User: The target is the ArnR1-like winged helix-turn-helix domain-containing protein from a Desulfurococcaceae archaeon: MVRGSPSTQAVAILEIAAKLGGVVSGEALYAELRKLSDISFGEFLRLLMVLELRGLVRVTTASESRFFIHLTERAIKILTTRELPEEE

The starting nanobody, numbered sequentially along its chain, is: QVQLQESGGGLVAAGGSLRLSCAASGNIDSINQDGWYRQAPGKERELVASIFDDGETLYADSVKGRFTISRDNAKNTVYLAMASLKPEDTAVYYCAAGNLNDDYGGYGVSFYFSYWGQGTQVTVSS

A model of the two together, with the target as the first chain:
Amino acid sequence: MVRGSPSTQAVAILEIAAKLGGVVSGEALYAELRKLSDISFGEFLRLLMVLELRGLVRVTTASESRFFIHLTERAIKILTTRELPEEE
Amino acid sequence: QVQLQESGGGLVAAGGSLRLSCAASGNIDSINQDGWYRQAPGKERELVASIFDDGETLYADSVKGRFTISRDNAKNTVYLAMASLKPEDTAVYYCAAGNLNDDYGGYGVSFYFSYWGQGTQVTVSS
Repeated sequence: MVRGSPSTQAVAILEIAAKLGGVVSGEALYAELRKLSDISFGEFLRLLMVLELRGLVRVTTASESRFFIHLTERAIKILTTRELPEEE
Repeated sequence: QVQLQESGGGLVAAGGSLRLSCAASGNIDSINQDGWYRQAPGKERELVASIFDDGETLYADSVKGRFTISRDNAKNTVYLAMASLKPEDTAVYYCAAGNLNDDYGGYGVSFYFSYWGQGTQVTVSS
């Protein structure tokens, strides 16, 4: 009944953005996120606001309807540490 | 469209308090979020606080615990209560409003909001 927490969805956003090259259009990121979650577009934008306030992404606009999400160096460091376990 | 008007700014000593108001008029049924931004001289406009139609709030780390955003739906007015003010809080404060389902790129300095007030000056003397 309860959906995944906002922190779980926020981490998914970061992981998808990294998989897609670290600079990704909002449309492409949202489409990938929708494969994993029944999140609305408004909820997605709300999470972007949280991530930007925490210094994990930067959102830029190209036009009234297009925007891009840039992972910050801080976000990349967090994801890289999590992706390199020392034991297998 | 939507018109926003701020009030309540002024000069206050460090440690003091102010309450800003933002009255909304026009096609306000399309709004599902409100926020306050501030811009200090020589700096970019930054989000300070946001409130959503479900009552959830969001704060910049620099103001958390000192500032409180709230909304009076009957008056279509959003407030920013500012306590324990510091000289670093000196800025022009802007209220903003939008609909995240329809608006995801704004004109000017913020992506998340389409409508903006004209700003109110807050000055905190040391």

Reply: All structures and binding effects discussed here are computed, not measured.

User: What does F52L/L100P/Y112F/F113M do to the nanobody?

Reply: It ranks lower than the start, which remains the parent. All four original side chains lie against the target helix running through Leu45 and Met49, and Phe lacks the hydroxyl with which binder Tyr112 hydrogen bonds there. The mutant cannot be placed reliably, so its own contacts are unknown.

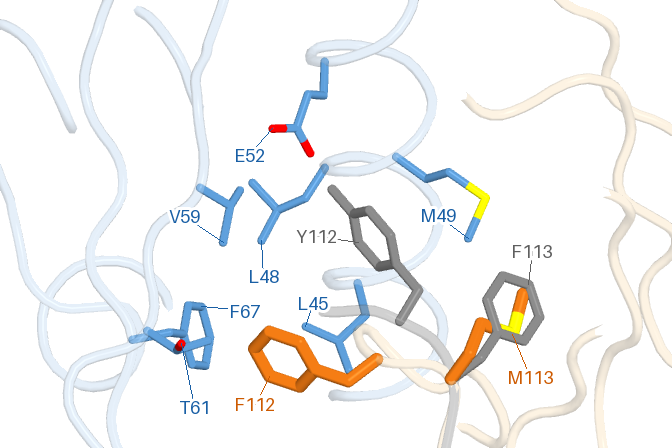
Y112F/F113M overlaid on the parent's pose near target Leu48, Met49 and Glu52, with old side chains gray, new ones orange and target residues blue. Throughout, dashed lines are the polar contacts of just the one model drawn; the text follows the consensus of the predictions, so the two can differ.

User: What about E56D/G98S/L100I/N101S?

Reply: Predicted affinity rises sharply, and this becomes the parent. Asp56 keeps the salt bridge to target Arg46, while Ile100 adds Gly42 to its packing against target Leu45 and Arg46. Ser101 only grazes that helix, and Ser98 makes no lasting contact. Binder Tyr107 also gains a hydrogen bond to the target's Glu64 backbone. Isoleucine may fit the helix better, but no single swap can take the credit.

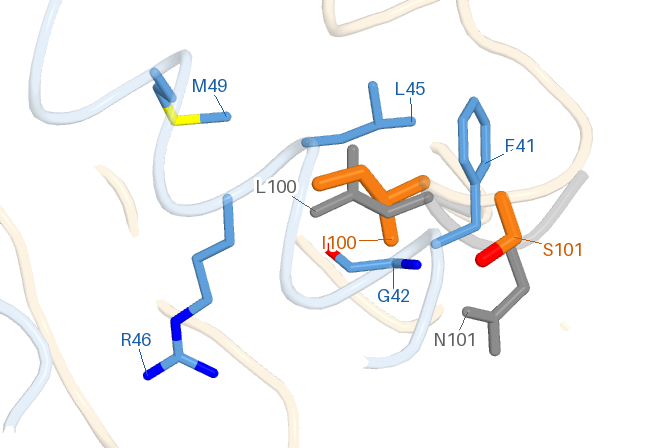
L100I/N101S beside target Gly42, Leu45 and Arg46.

User: How does Q33L/S50W/F111M/Y112F fare?

Reply: It scores far below the parent, with no dependable pose. Gln33 and Ser50 only brush target Met49, whereas Phe111 rests against target Leu45, Val59, Thr61 and Phe67. Losing that ring or the Tyr112 hydroxyl could be costly, as could crowding from tryptophan.

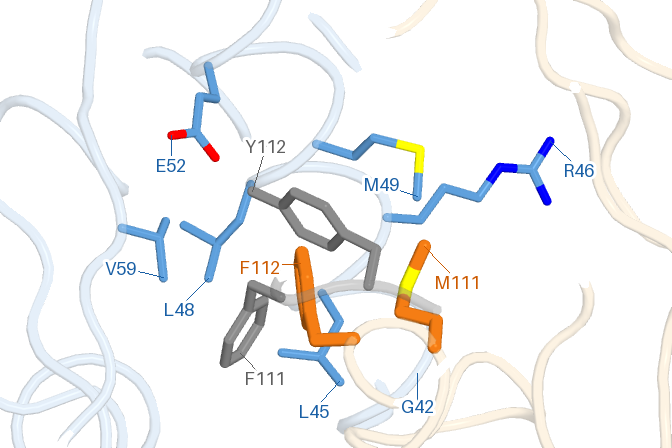
F111M/Y112F on the parent's pose, near target Leu45, Met49 and Val59.

User: And S50T/Y59F/I100D/Y104I?

Reply: These swaps are expected to hurt badly. Ser50 and Tyr59 hardly reach the target, but Asp100 puts a charge where isoleucine packs, and Ile104 removes a ring lying against target Phe41, Leu45 and Phe67. Lost hydrophobic packing is plausible, though the mutant's placement is too uncertain to confirm it.

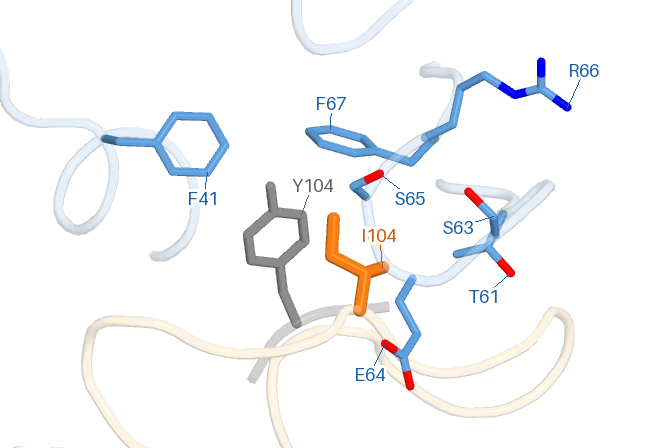
Y104I on the parent's pose, near target Phe41 and Phe67.

User: What happens with G106D?

Reply: Predicted affinity falls. Neither residue at 106 holds a target contact, yet the binder shifts. Its Ile100 leaves target Arg46, its Tyr104 leaves target Leu45, and its Tyr107 loses the hydrogen bond. New contacts, including a salt bridge from binder Glu44 to target Arg58, apparently do not compensate. Glycine may allow a CDR3 shape that aspartate resists.

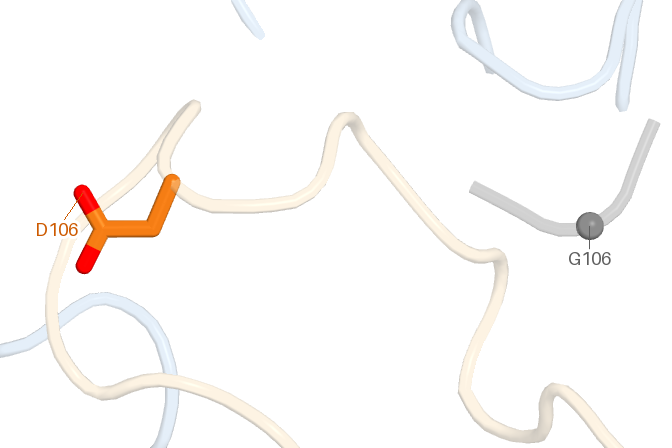
G106D with the parent laid onto the new pose and no target residue near enough to draw.

User: What is the result for S50G/D54E/G105F/Y112F?

Reply: It ranks far lower and finds no convincing pose. The swaps lengthen the acid paired with target Arg46, remove the Tyr112 hydroxyl and put a bulky ring where Gly105 skims target Thr61. Their effects cannot be separated.

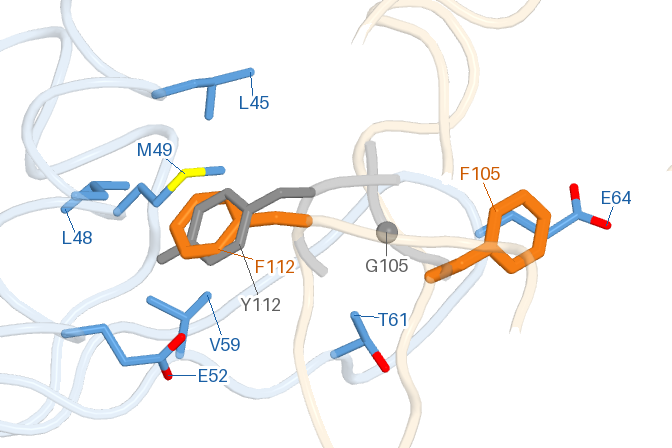
G105F/Y112F with target Met49, Glu52 and Thr61.

User: How about D54Y/L58I/G105N/Y107H?

Reply: Predicted affinity falls steeply. In the parent, Asp54 pairs with target Arg46, Leu58 covers target Met49, Val50 and Leu53, and Tyr107 meets target Ser63 and Glu64. Tyrosine cannot preserve the salt bridge, and the packing may suffer too, but there is no trustworthy pose to check.

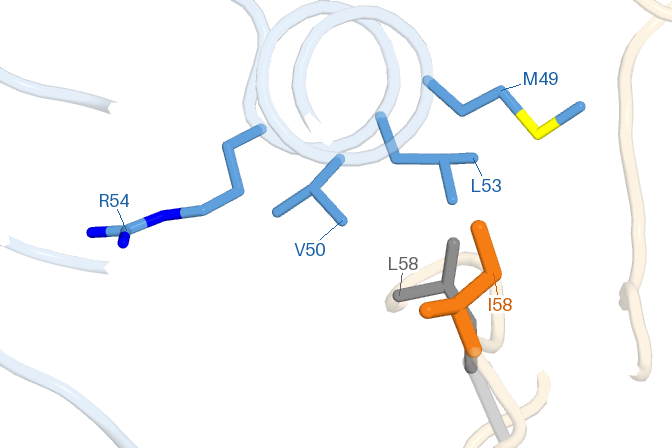
L58I beside target Met49, Val50 and Leu53.

User: What does F52L/G105N give?

Reply: The modelled interface deteriorates. Phe52 spans target Arg46 and Met49, while Leu52 reaches only Arg46, and Asn105 holds no contact. The binder moves, breaking its Asp54 salt bridge and losing some packing by Ile100 and Tyr104. The broad ring may brace this region, although either swap could be responsible.

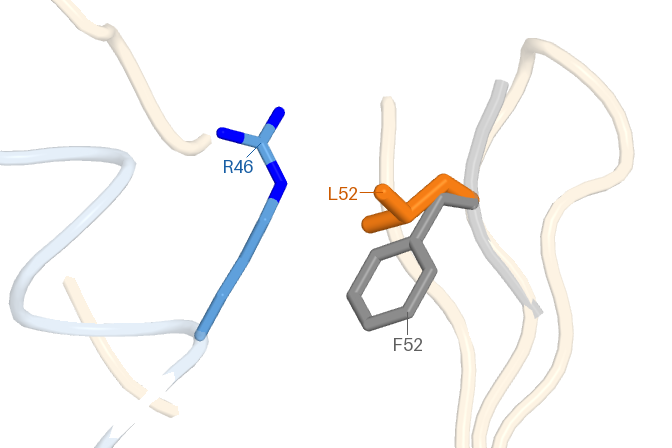
F52L beside target Arg46, with the parent laid onto the new pose.

User: And Y59Q/I100W/Y104H/Y112V?

Reply: This mutant scores far below the parent, and its position is unresolved. Valine cannot reproduce the hydrogen bonds from Tyr112 to target Glu52 and the backbone of Leu48 and Met49. Tryptophan may also be too large at 100, and histidine too polar at 104.

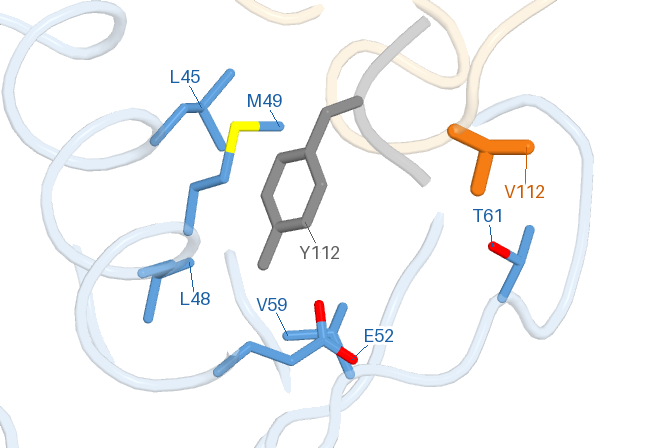
Y112V facing target Leu48, Met49 and Glu52.

User: Where does G105L/Y112W rank?

Reply: Lower than the parent. Trp112 still hydrogen bonds to target Glu52 and spreads onto Leu45 and Val59, but the backbone hydrogen bonds disappear. Binder Leu58 and Ile100 lose packing, and Leu105 finds no partner. Extra hydrophobic surface seems a poor trade for tyrosine's hydroxyl, though G105L may contribute.

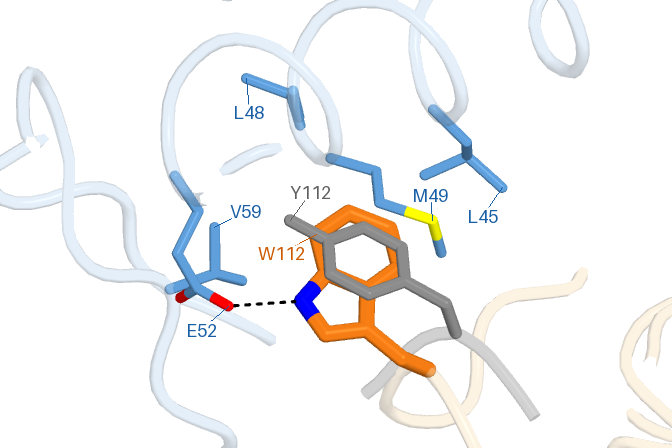
Y112W among target Leu45, Leu48, Met49, Glu52 and Val59.

User: What about Y107F?

Reply: It is expected to hurt. Without the hydroxyl, the ring loses its hydrogen bond to the target's Glu64 backbone and moves to target Phe41. Binder Tyr104 trades target Leu45 for Glu27 and Tyr30, and binder Ile100 leaves target Arg46. The more hydrophobic ring may draw the loop into a less favorable arrangement.

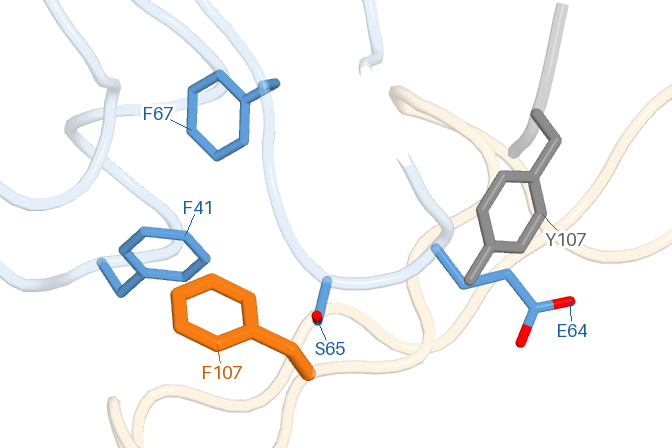
Y107F near target Phe41 and Glu64, with the parent laid onto the new pose.

User: How does L58Y/Y104M/Y107H/Y112L compare?

Reply: It ranks far lower, with no credible placement. Three contacting CDR3 tyrosines go at once, and a larger ring replaces Leu58 against the target helix. Both packing and hydrogen bonding probably suffer.

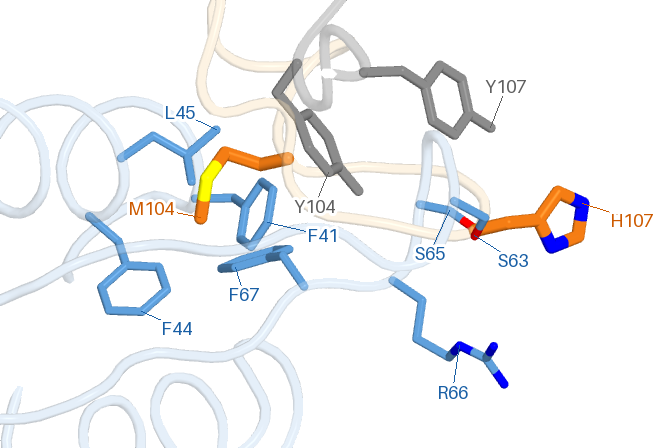
Y104M/Y107H on the parent's pose, near target Phe41, Ser63 and Phe67.

User: What does V109G do?

Reply: Predicted affinity rises, so the swap joins the parent. Neither valine nor glycine steadily touches the target, and the Tyr107 hydrogen bond is lost, suggesting that this bond is dispensable. The contacts do not explain the gain; a freer loop backbone is one possibility.

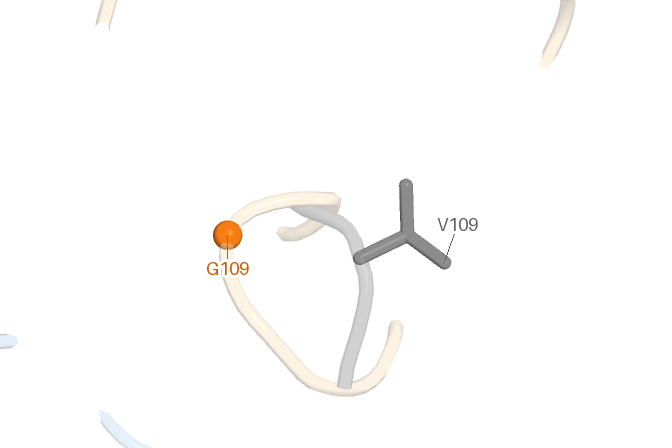
V109G, with no target residue close enough to show.

User: And G106D on this parent?

Reply: The modelled interface deteriorates severely. Here Gly106 makes a backbone hydrogen bond to target Thr61, which Asp106 lacks. That may add to the penalty, but the swap also scores poorly in the earlier parent without that bond, so loop shape or the added charge is the likelier common cause.

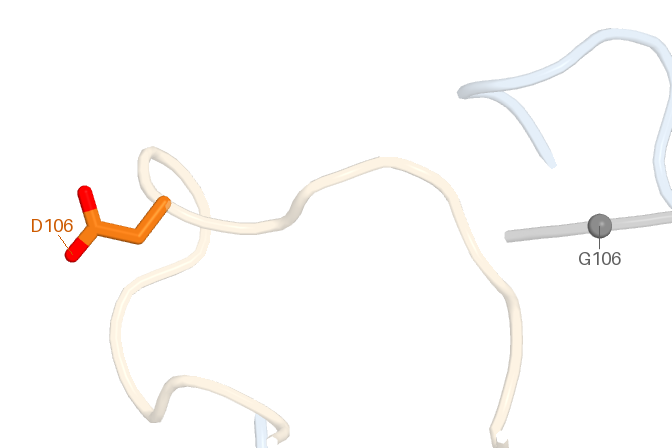
G106D with the parent overlaid on the new pose and no target residue in drawing range.

User: What comes of S101F/G105A/F111W/Y112G?

Reply: Predicted affinity falls a long way, and no clear pose emerges. Gly112 gives up all of tyrosine's side-chain contacts, while the other swaps add bulk, notably where Phe111 meets target Leu45, Val59 and Phe67. A cavity beside a crowded site could explain it.

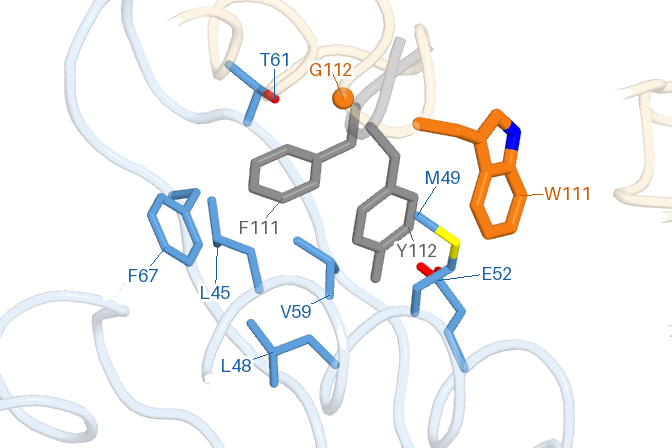
F111W/Y112G on the parent's pose, near target Met49, Val59 and Phe67.

User: How about D53S?

Reply: It scores about level with the parent and is not kept. Although it sits between binder Phe52 and Asp54, position 53 has no stable target contact with either side chain.

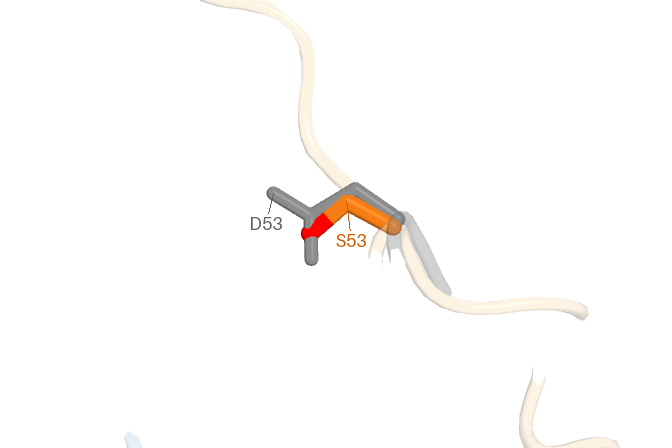
D53S, with no target residue near enough to appear.

User: What is the effect of T57I/S110G?

Reply: The modelled interface improves greatly, and both swaps are kept. Position 57 stays out of steady contact, and Gly110 only begins to brush target Phe41, Leu45 and Glu64. The binder shifts, however: framework Tyr37 now packs and hydrogen bonds with target Glu52, and framework Glu44 rests against target Arg58. In exchange, binder Leu58 leaves target Met49, and binder Phe111 leaves target Leu45 and Val59. Glycine may let CDR3 resettle, but neither swap is tested alone.

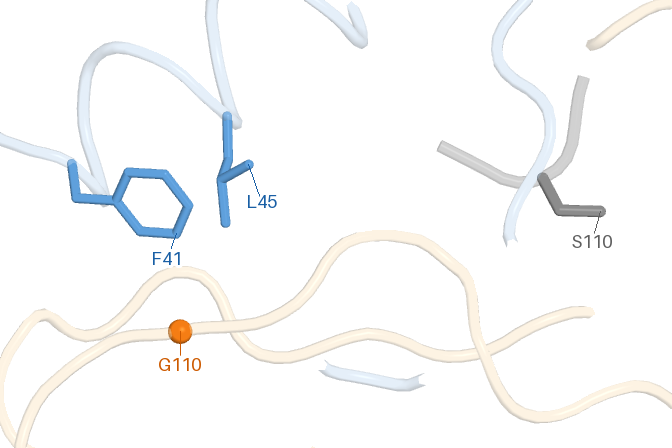
S110G near target Phe41 and Leu45, with the parent laid onto the new pose.

User: Which design is best overall?

Reply: The one carrying E56D/T57I/G98S/L100I/N101S/V109G/S110G ranks far higher than the start and has a confidently predicted interface: QVQLQESGGGLVAAGGSLRLSCAASGNIDSINQDGWYRQAPGKERELVASIFDDGDILYADSVKGRFTISRDNAKNTVYLAMASLKPEDTAVYYCAASNISDDYGGYGGGFYFSYWGQGTQVTVSS

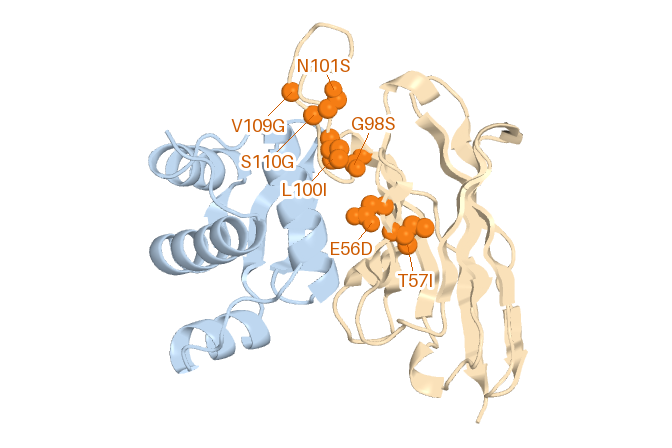
The whole final complex, with the target pale blue, the binder pale orange and side chains that differ from the start as orange spheres.

User: What does this target want from a binder?

Reply: The predictions favor hydrophobic cover over the target helix bearing Leu45, Met49 and Leu53, supplied by binder Leu47, Phe52, Leu58, Ile100 and Phe113. Tyrosine suits binder position 112, combining packing with hydrogen bonds to that helix. Every mutant replacing it ranks lower, though always alongside other swaps.

Around this core, they favor acids facing arginines: binder Asp54 and Asp56 at target Arg46, and binder Glu44 at target Arg58. Binder Tyr37, Asp102 and Tyr115 add hydrogen bonds to target Glu52, Ser40 and Glu64, respectively.

In CDR3, they favor glycine at 106 and 109, and possibly at 110, where it comes with Ile57. They disfavor Asp106 and Phe107, along with combined swaps that strip away contacting aromatic rings or put proline, a charge or great bulk at position 100.